# Nanobody variants against a BrnT family toxin

A phenylalanine in one of its helices marks this site on the target, a bacterial BrnT family toxin. It offers a binder both a nonpolar ring and a backbone available for hydrogen bonding.

Target sequence: MYFEWDEKKNKTNIKKHGISFEEACQIFTDPHLLLIPDPCDSEERWNAIGFVETILFVVYTERNDGTLRIISARKANKEEINGYKNNDFRRN

Starting nanobody: EVQLVESGGGLVQPGRSLTLSCAASGFTISYYNMGWYRQAPGKQRELVAAILGSITRYADSVKGRFTISRDNAKNSIYLQMNSLRPEDTALYYCAAINYRRGRREYWGQGTQVTVSS

The two are predicted to dock like this:
């Protein structure tokens, strides 16, 4: 399996941000996906910035079996969009 | 050792079909973002199609013509290419991407597809 989430949180996220976790998962097929570790959390969380129909900011964590647990999703803000557009993953 | 081996490329006339195959060894593809990428001379490598679980993504230029599929039992992915055009001419690569602890990528050597009158 590839994705999981709390369905109550998914419903709250749709109400708050207009983005479902089903939609958010599509960014993980974006070849330009930007991954940023969350620097201050008590658990290993990642911030993913990627494109579906607009640029999204998605918070997720990994399960031991490789399943990605979606925690929240929203549209990226201006600075996050600039970081995504200026991202040069290809040099690594 | 991780290996991705593409096959099925060749010279075909416009309007014809071709099926590419990519066999993976050294890992199980079921948890990877698997994809086909292509690079024409003088151009940047671009995504053609990707599959992760039930999620698929296609480049706009190939939607409706190309179909990616996965066979977990054969540890392989495929690209069915219909209605081929000269602009589909490129070296086609298979890739596997893991998002655990950042980004890790494995790439095949590529198979050439040439679409010419």

However plausible, the structures and binding effects here are computed, not measured. Numbering is sequential along each chain, not an antibody scheme. Residues belong to the nanobody unless marked as the target's, and CDR1 to CDR3 are its binding loops. Each step modifies, and is compared with, the best design so far.

## 1. Arg101Tyr, Gly102Met, Arg103Met

What happens when this CDR3 stretch becomes uncharged?

Prediction: Binding diminishes. Originally, the Arg101 backbone hydrogen-bonds to target Glu62, Gly102 grazes target Leu35 and Trp46, and Arg103 bonds to the backbone of target Pro31 and Leu33. The variant cannot be placed reliably, and no single swap can be blamed.

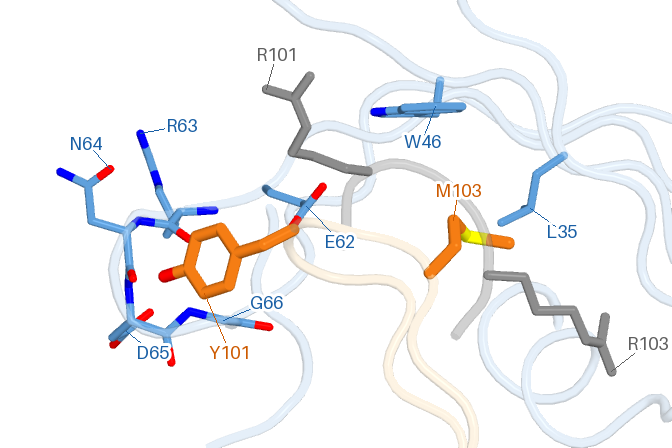
Arg103Met and Arg101Tyr overlaid on the earlier pose near target Leu35, Trp46 and Glu62, with old side chains gray, new ones orange and target residues blue. In every panel, a dashed line is a polar contact in that particular model; the text follows the consensus of the predictions, so the two can differ.

## 2. Tyr31Gln, Tyr99Phe, Arg103Tyr

What does redistributing the aromatic groups of CDR1 and CDR3 do?

Prediction: The swaps diminish binding. Tyr31 originally rests against target Tyr2, while Tyr99 hydrogen-bonds to the backbone of target Phe28. Losing the first ring, the second's hydroxyl or Arg103's donor groups could each matter, but the new pose is uncertain.

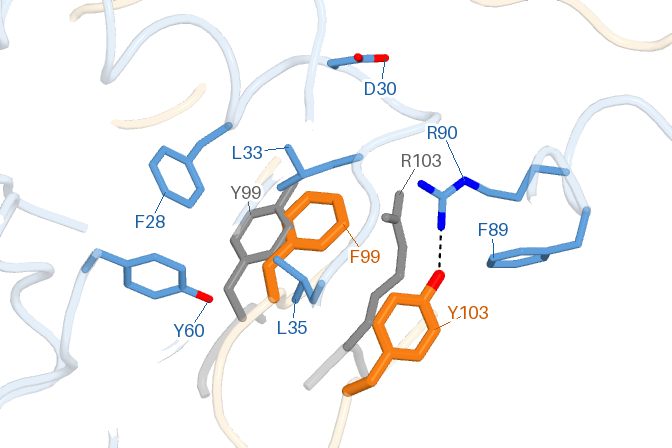
Tyr99Phe and Arg103Tyr with target Phe28, Leu33 and Leu35.

## 3. Arg57Lys, Arg101His, Arg103Leu

How does the design respond to replacing these arginines?

Prediction: It shows diminished binding, with no dependable pose. In CDR2, Arg57 hydrogen-bonds to the backbone of target Gln26, Thr29 and Phe51. Lysine keeps the charge but lacks arginine's broad fan of donors, although the CDR3 swaps may matter as much.

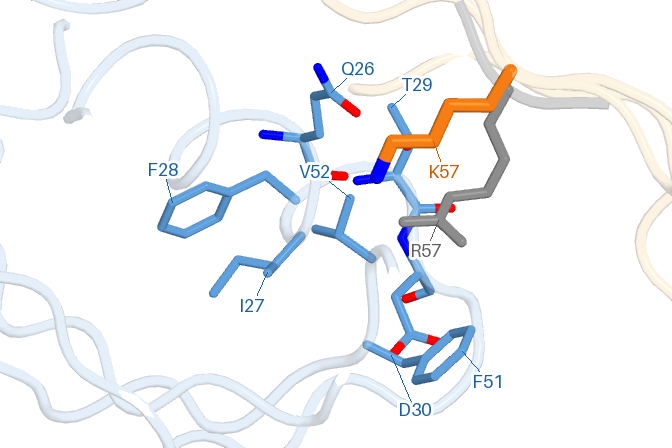
Arg57Lys overlaid on the earlier pose near target Gln26, Thr29 and Phe51.

## 4. Arg100Glu

What follows from reversing a charge in CDR3?

Prediction: Reversal diminishes binding. Arg100 forms a salt bridge with target Glu62, which might repel a glutamate. The variant's placement is too uncertain to confirm this.

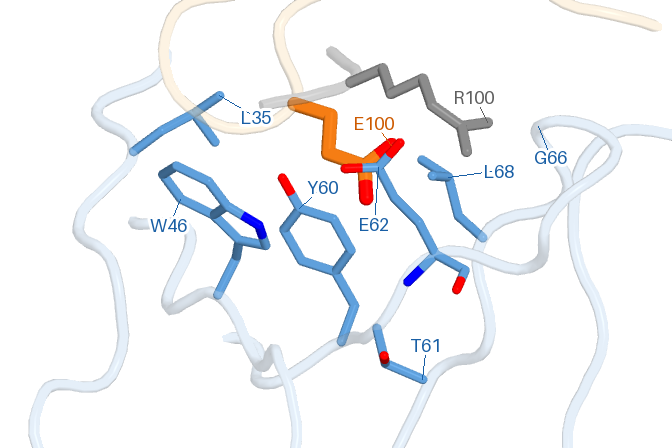
Arg100Glu overlaid on the earlier pose near target Tyr60, Glu62 and Gly66.

## 5. Arg100Ile

What about a nonpolar residue here?

Prediction: Binding again diminishes, and the pose is unresolved. Isoleucine offers no polar side-chain partner for target Glu62 and may be poorly suited to this acidic neighborhood.

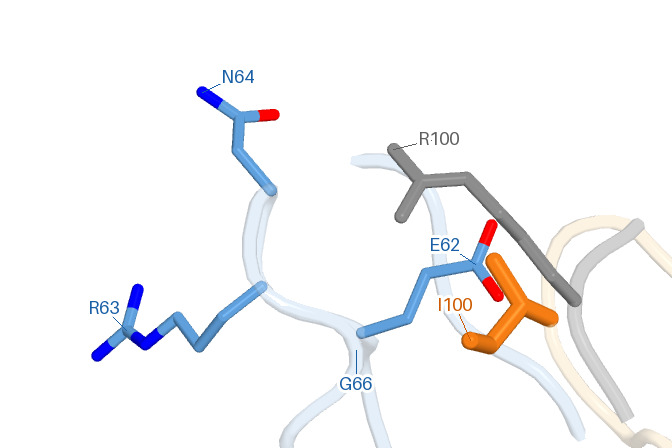
Arg100Ile with target Glu62, Asn64 and Gly66.

## 6. Tyr31Ile, Arg101Tyr, Gly102Ala

How do these changes to CDR1 and CDR3 combine?

Prediction: Together they diminish binding. The ring beside target Tyr2 is removed, and replacing flexible Gly102 might disturb the neighboring backbone bond to target Glu62. Without a trustworthy pose, both explanations are tentative.

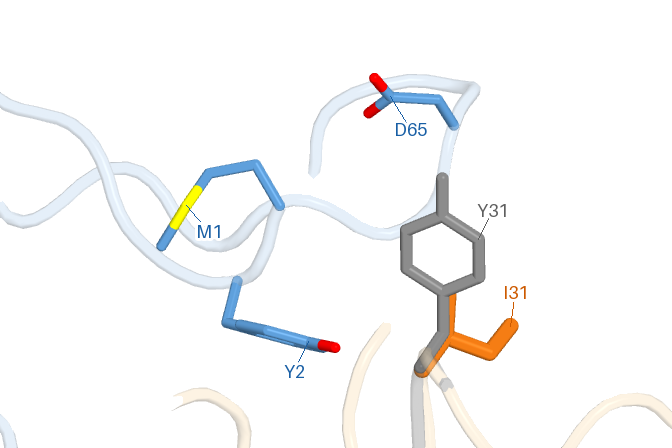
Tyr31Ile overlaid on the earlier pose near target Met1, Tyr2 and Asp65.

## 7. Gly53Asn

What does adding an amide side chain to CDR2 do?

Prediction: It boosts binding, and the swap is carried forward. Gly53 has no consistent target contact, whereas Asn53 hydrogen-bonds to the backbone of target Met1. This added link to the start of the target chain probably explains the gain.

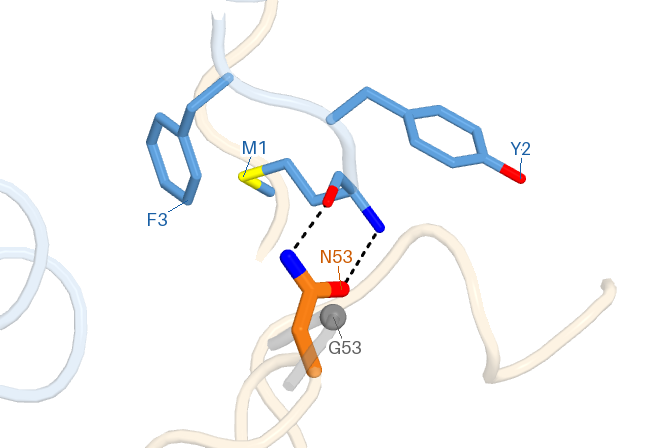
Gly53Asn with target Met1, Tyr2 and Phe3.

## 8. Ile97Leu

What happens when a CDR3 isoleucine becomes its isomer?

Prediction: Binding diminishes sharply, and no reliable pose emerges. Ile97 only brushes target Met1, so its contacts do not explain the loss. Its branching near the backbone may help shape the loop.

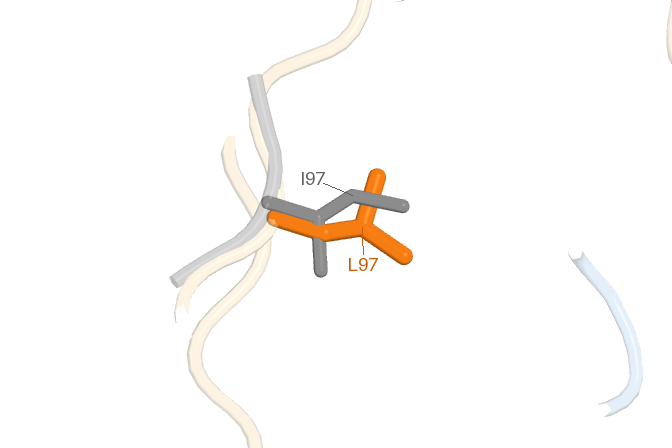
Ile97Leu, with no target residue close enough to draw.

## 9. Asn33Phe

How does an aromatic ring fare at this CDR1 position?

Prediction: It greatly diminishes binding. Asn33 hydrogen-bonds to the backbone of target Phe28. A phenyl ring cannot replace that bond and may crowd the helix, though the variant's position is uncertain.

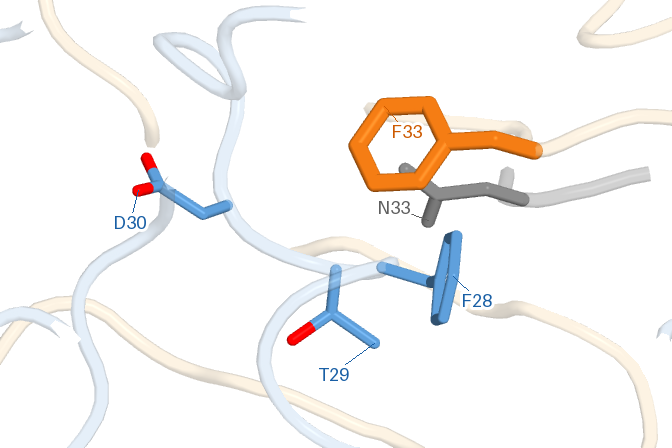
Asn33Phe with target Phe28, Thr29 and Asp30.

## 10. Asn33Arg

What about a long, charged donor instead?

Prediction: Binding is again much diminished, with no settled pose. Arginine can donate hydrogen bonds, but is probably too long to reproduce asparagine's link to target Phe28.

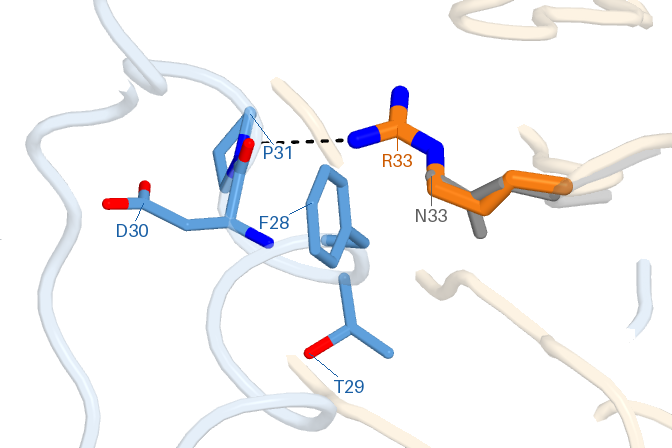
Asn33Arg with target Phe28, Thr29, Asp30 and Pro31.

## 11. Ile97Tyr

What does a larger side chain do near the base of CDR3?

Prediction: Tyrosine diminishes binding. The faint contact with target Met1 gives way to packing against target Pro37, but the nanobody now sits differently. A new contact in an altered pose need not mean a better interface.

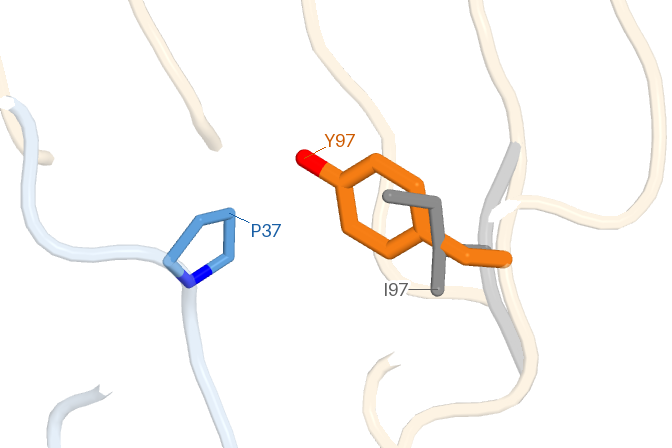
Ile97Tyr near target Pro37, with the old binder overlaid on the new pose.

## 12. Asn33Ser

How does a smaller polar residue fare at position 33?

Prediction: Binding is essentially unchanged, so Asn33 stays. Serine preserves the hydrogen bond to the backbone of target Phe28. Set beside phenylalanine and arginine, this suggests that the position needs a compact donor.

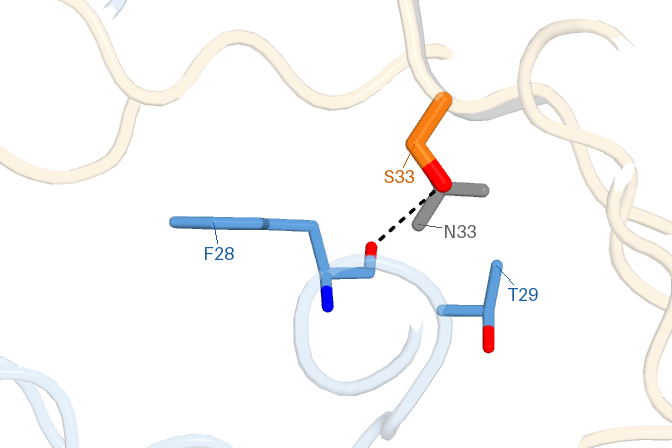
Asn33Ser with target Phe28 and Thr29.

## 13. Ser30Tyr

What comes of another tyrosine in CDR1?

Prediction: The swap diminishes binding. Tyr30 keeps serine's backbone-to-backbone bond with target Met1 and adds both hydrogen bonding and packing with target Tyr2. These contacts leave the loss unexplained.

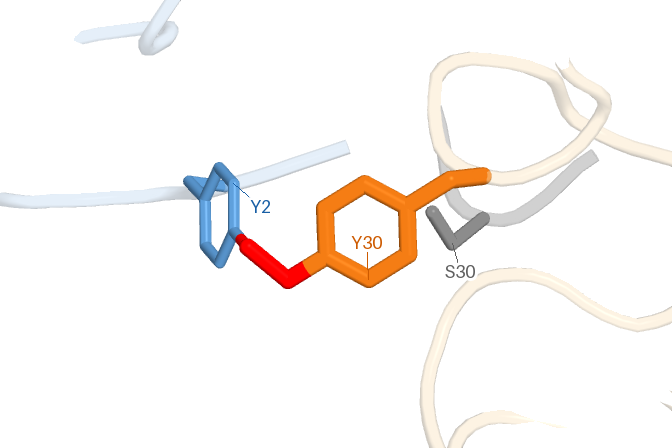
Ser30Tyr with target Tyr2.

## 14. Ile97Leu, Gly102Ile, Arg103Tyr

How does Leu97 behave alongside other CDR3 swaps?

Prediction: Binding diminishes steeply, and the pose is unclear. The swaps replace the glycine skimming target Leu35 and Trp46 and the arginine bonded to target Pro31 and Leu33. Ile97Leu alone causes a large loss, so the share of the others is unknown.

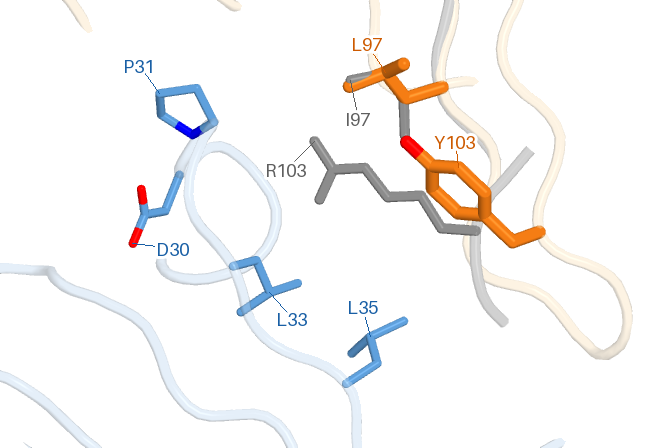
Arg103Tyr and Ile97Leu overlaid on the earlier pose, with target Pro31, Leu33 and Leu35.

## 15. Tyr31Arg

What if a CDR1 ring gives way to a positive charge?

Prediction: Arginine boosts binding and joins Asn53 in the best design so far. Like tyrosine, it lies against target Tyr2, but it also hydrogen-bonds to the backbone of target Asp65. Its long reach plausibly allows both. Elsewhere, Tyr99 gains contact with target Leu68, while Arg103 loses its bond to target Pro31.

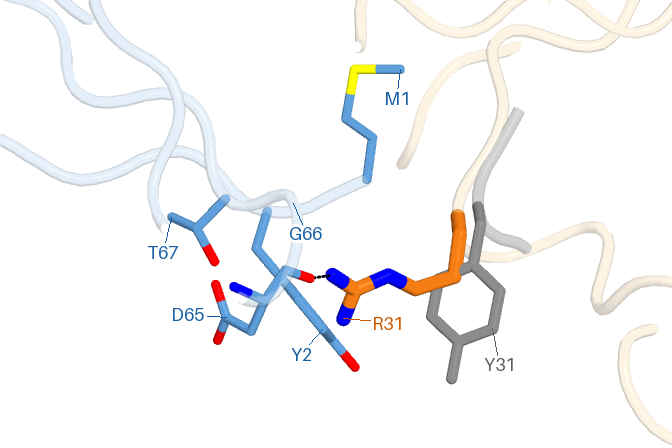
Tyr31Arg with target Tyr2 and Asp65.

## 16. Asn33Thr, Asn98Gln, Arg100Asn

What do these neutral polar replacements in CDR1 and CDR3 do?

Prediction: The set boosts binding, and all three swaps are kept. Thr33 retains the bond to the backbone of target Phe28 and adds packing against target Thr29, perhaps through its methyl group. Gln98 gives up asparagine's slight contact with target Met1.

By now Arg100 only grazes target Glu62, Asn64 and Gly66, so its charge may be dispensable, and the shorter Asn100 nestles against target Gly66. Tyr99 loses its contact with target Leu68. No single swap can be credited.

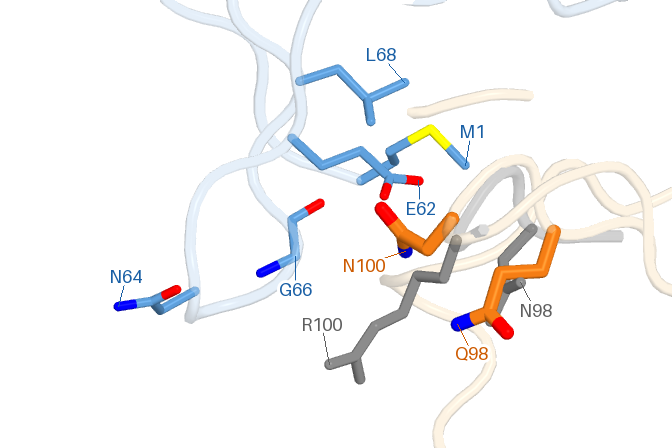
Arg100Asn and Asn98Gln with target Met1, Glu62 and Gly66.

## 17. Tyr99Arg

What does exchanging tyrosine for arginine do in CDR3?

Prediction: Here it greatly diminishes binding. Tyr99 lies against target Met1, Phe28 and Leu33, hydrogen-bonds to the backbone of target Phe28, and bonds through its own backbone to target Tyr60. Arg99 keeps only the target Leu33 contact and adds a bond to the backbone of target Pro31.

Meanwhile, Asn100 shifts from target Gly66 to target Glu62, and Arg103 loses its bond to target Leu33. This largely nonpolar patch appears to suit a ring far better than a charge.

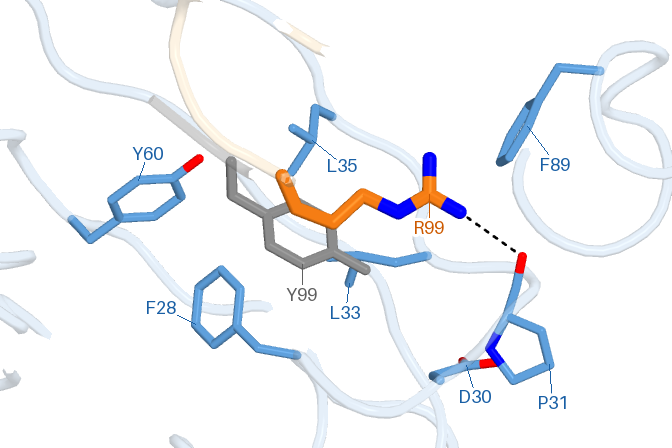
Tyr99Arg with target Phe28, Pro31, Leu33 and Tyr60.

## The best design overall

The design from step 16 ranks highest, carrying Tyr31Arg, Asn33Thr, Gly53Asn, Asn98Gln and Arg100Asn. Together these are predicted to boost binding greatly over the start, with moderate confidence in the modelled interface.

Final sequence: EVQLVESGGGLVQPGRSLTLSCAASGFTISRYTMGWYRQAPGKQRELVAAILNSITRYADSVKGRFTISRDNAKNSIYLQMNSLRPEDTALYYCAAIQYNRGRREYWGQGTQVTVSS

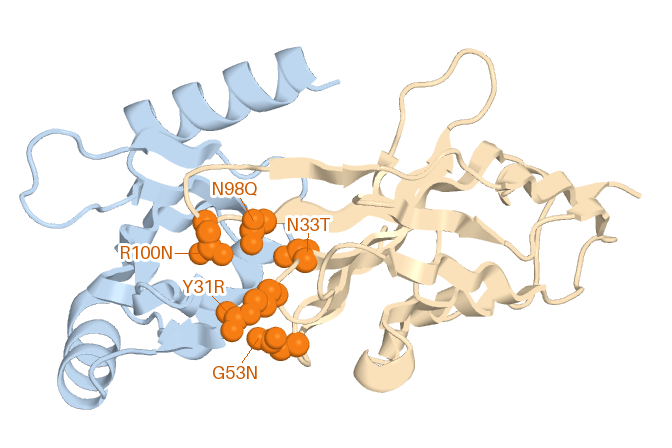
The final complex, with the target pale blue, the binder pale orange and side chains that differ from the start as orange spheres.

## What this target wants

The predictions favor hydrogen bonds to the target's backbone, arranged around nonpolar packing at target Phe28. Tyrosine at 99 supplies both, and position 33 suits a small polar residue such as threonine, serine or asparagine. Asn53 and Arg31 extend the bonding to target Met1 and Asp65, respectively.

Arg57 and Arg103 also bond to the target's backbone, though neither is swapped alone. Leu52 and Ile55 cover the target helix, while framework Tyr37 and Leu47 meet target Pro31, all untested by swaps.

The predictions disfavor bulk at 33, tyrosine at 30, arginine at 99, and glutamate or isoleucine at 100. They also favor keeping Ile97 over leucine or tyrosine, despite its minimal contact with the target.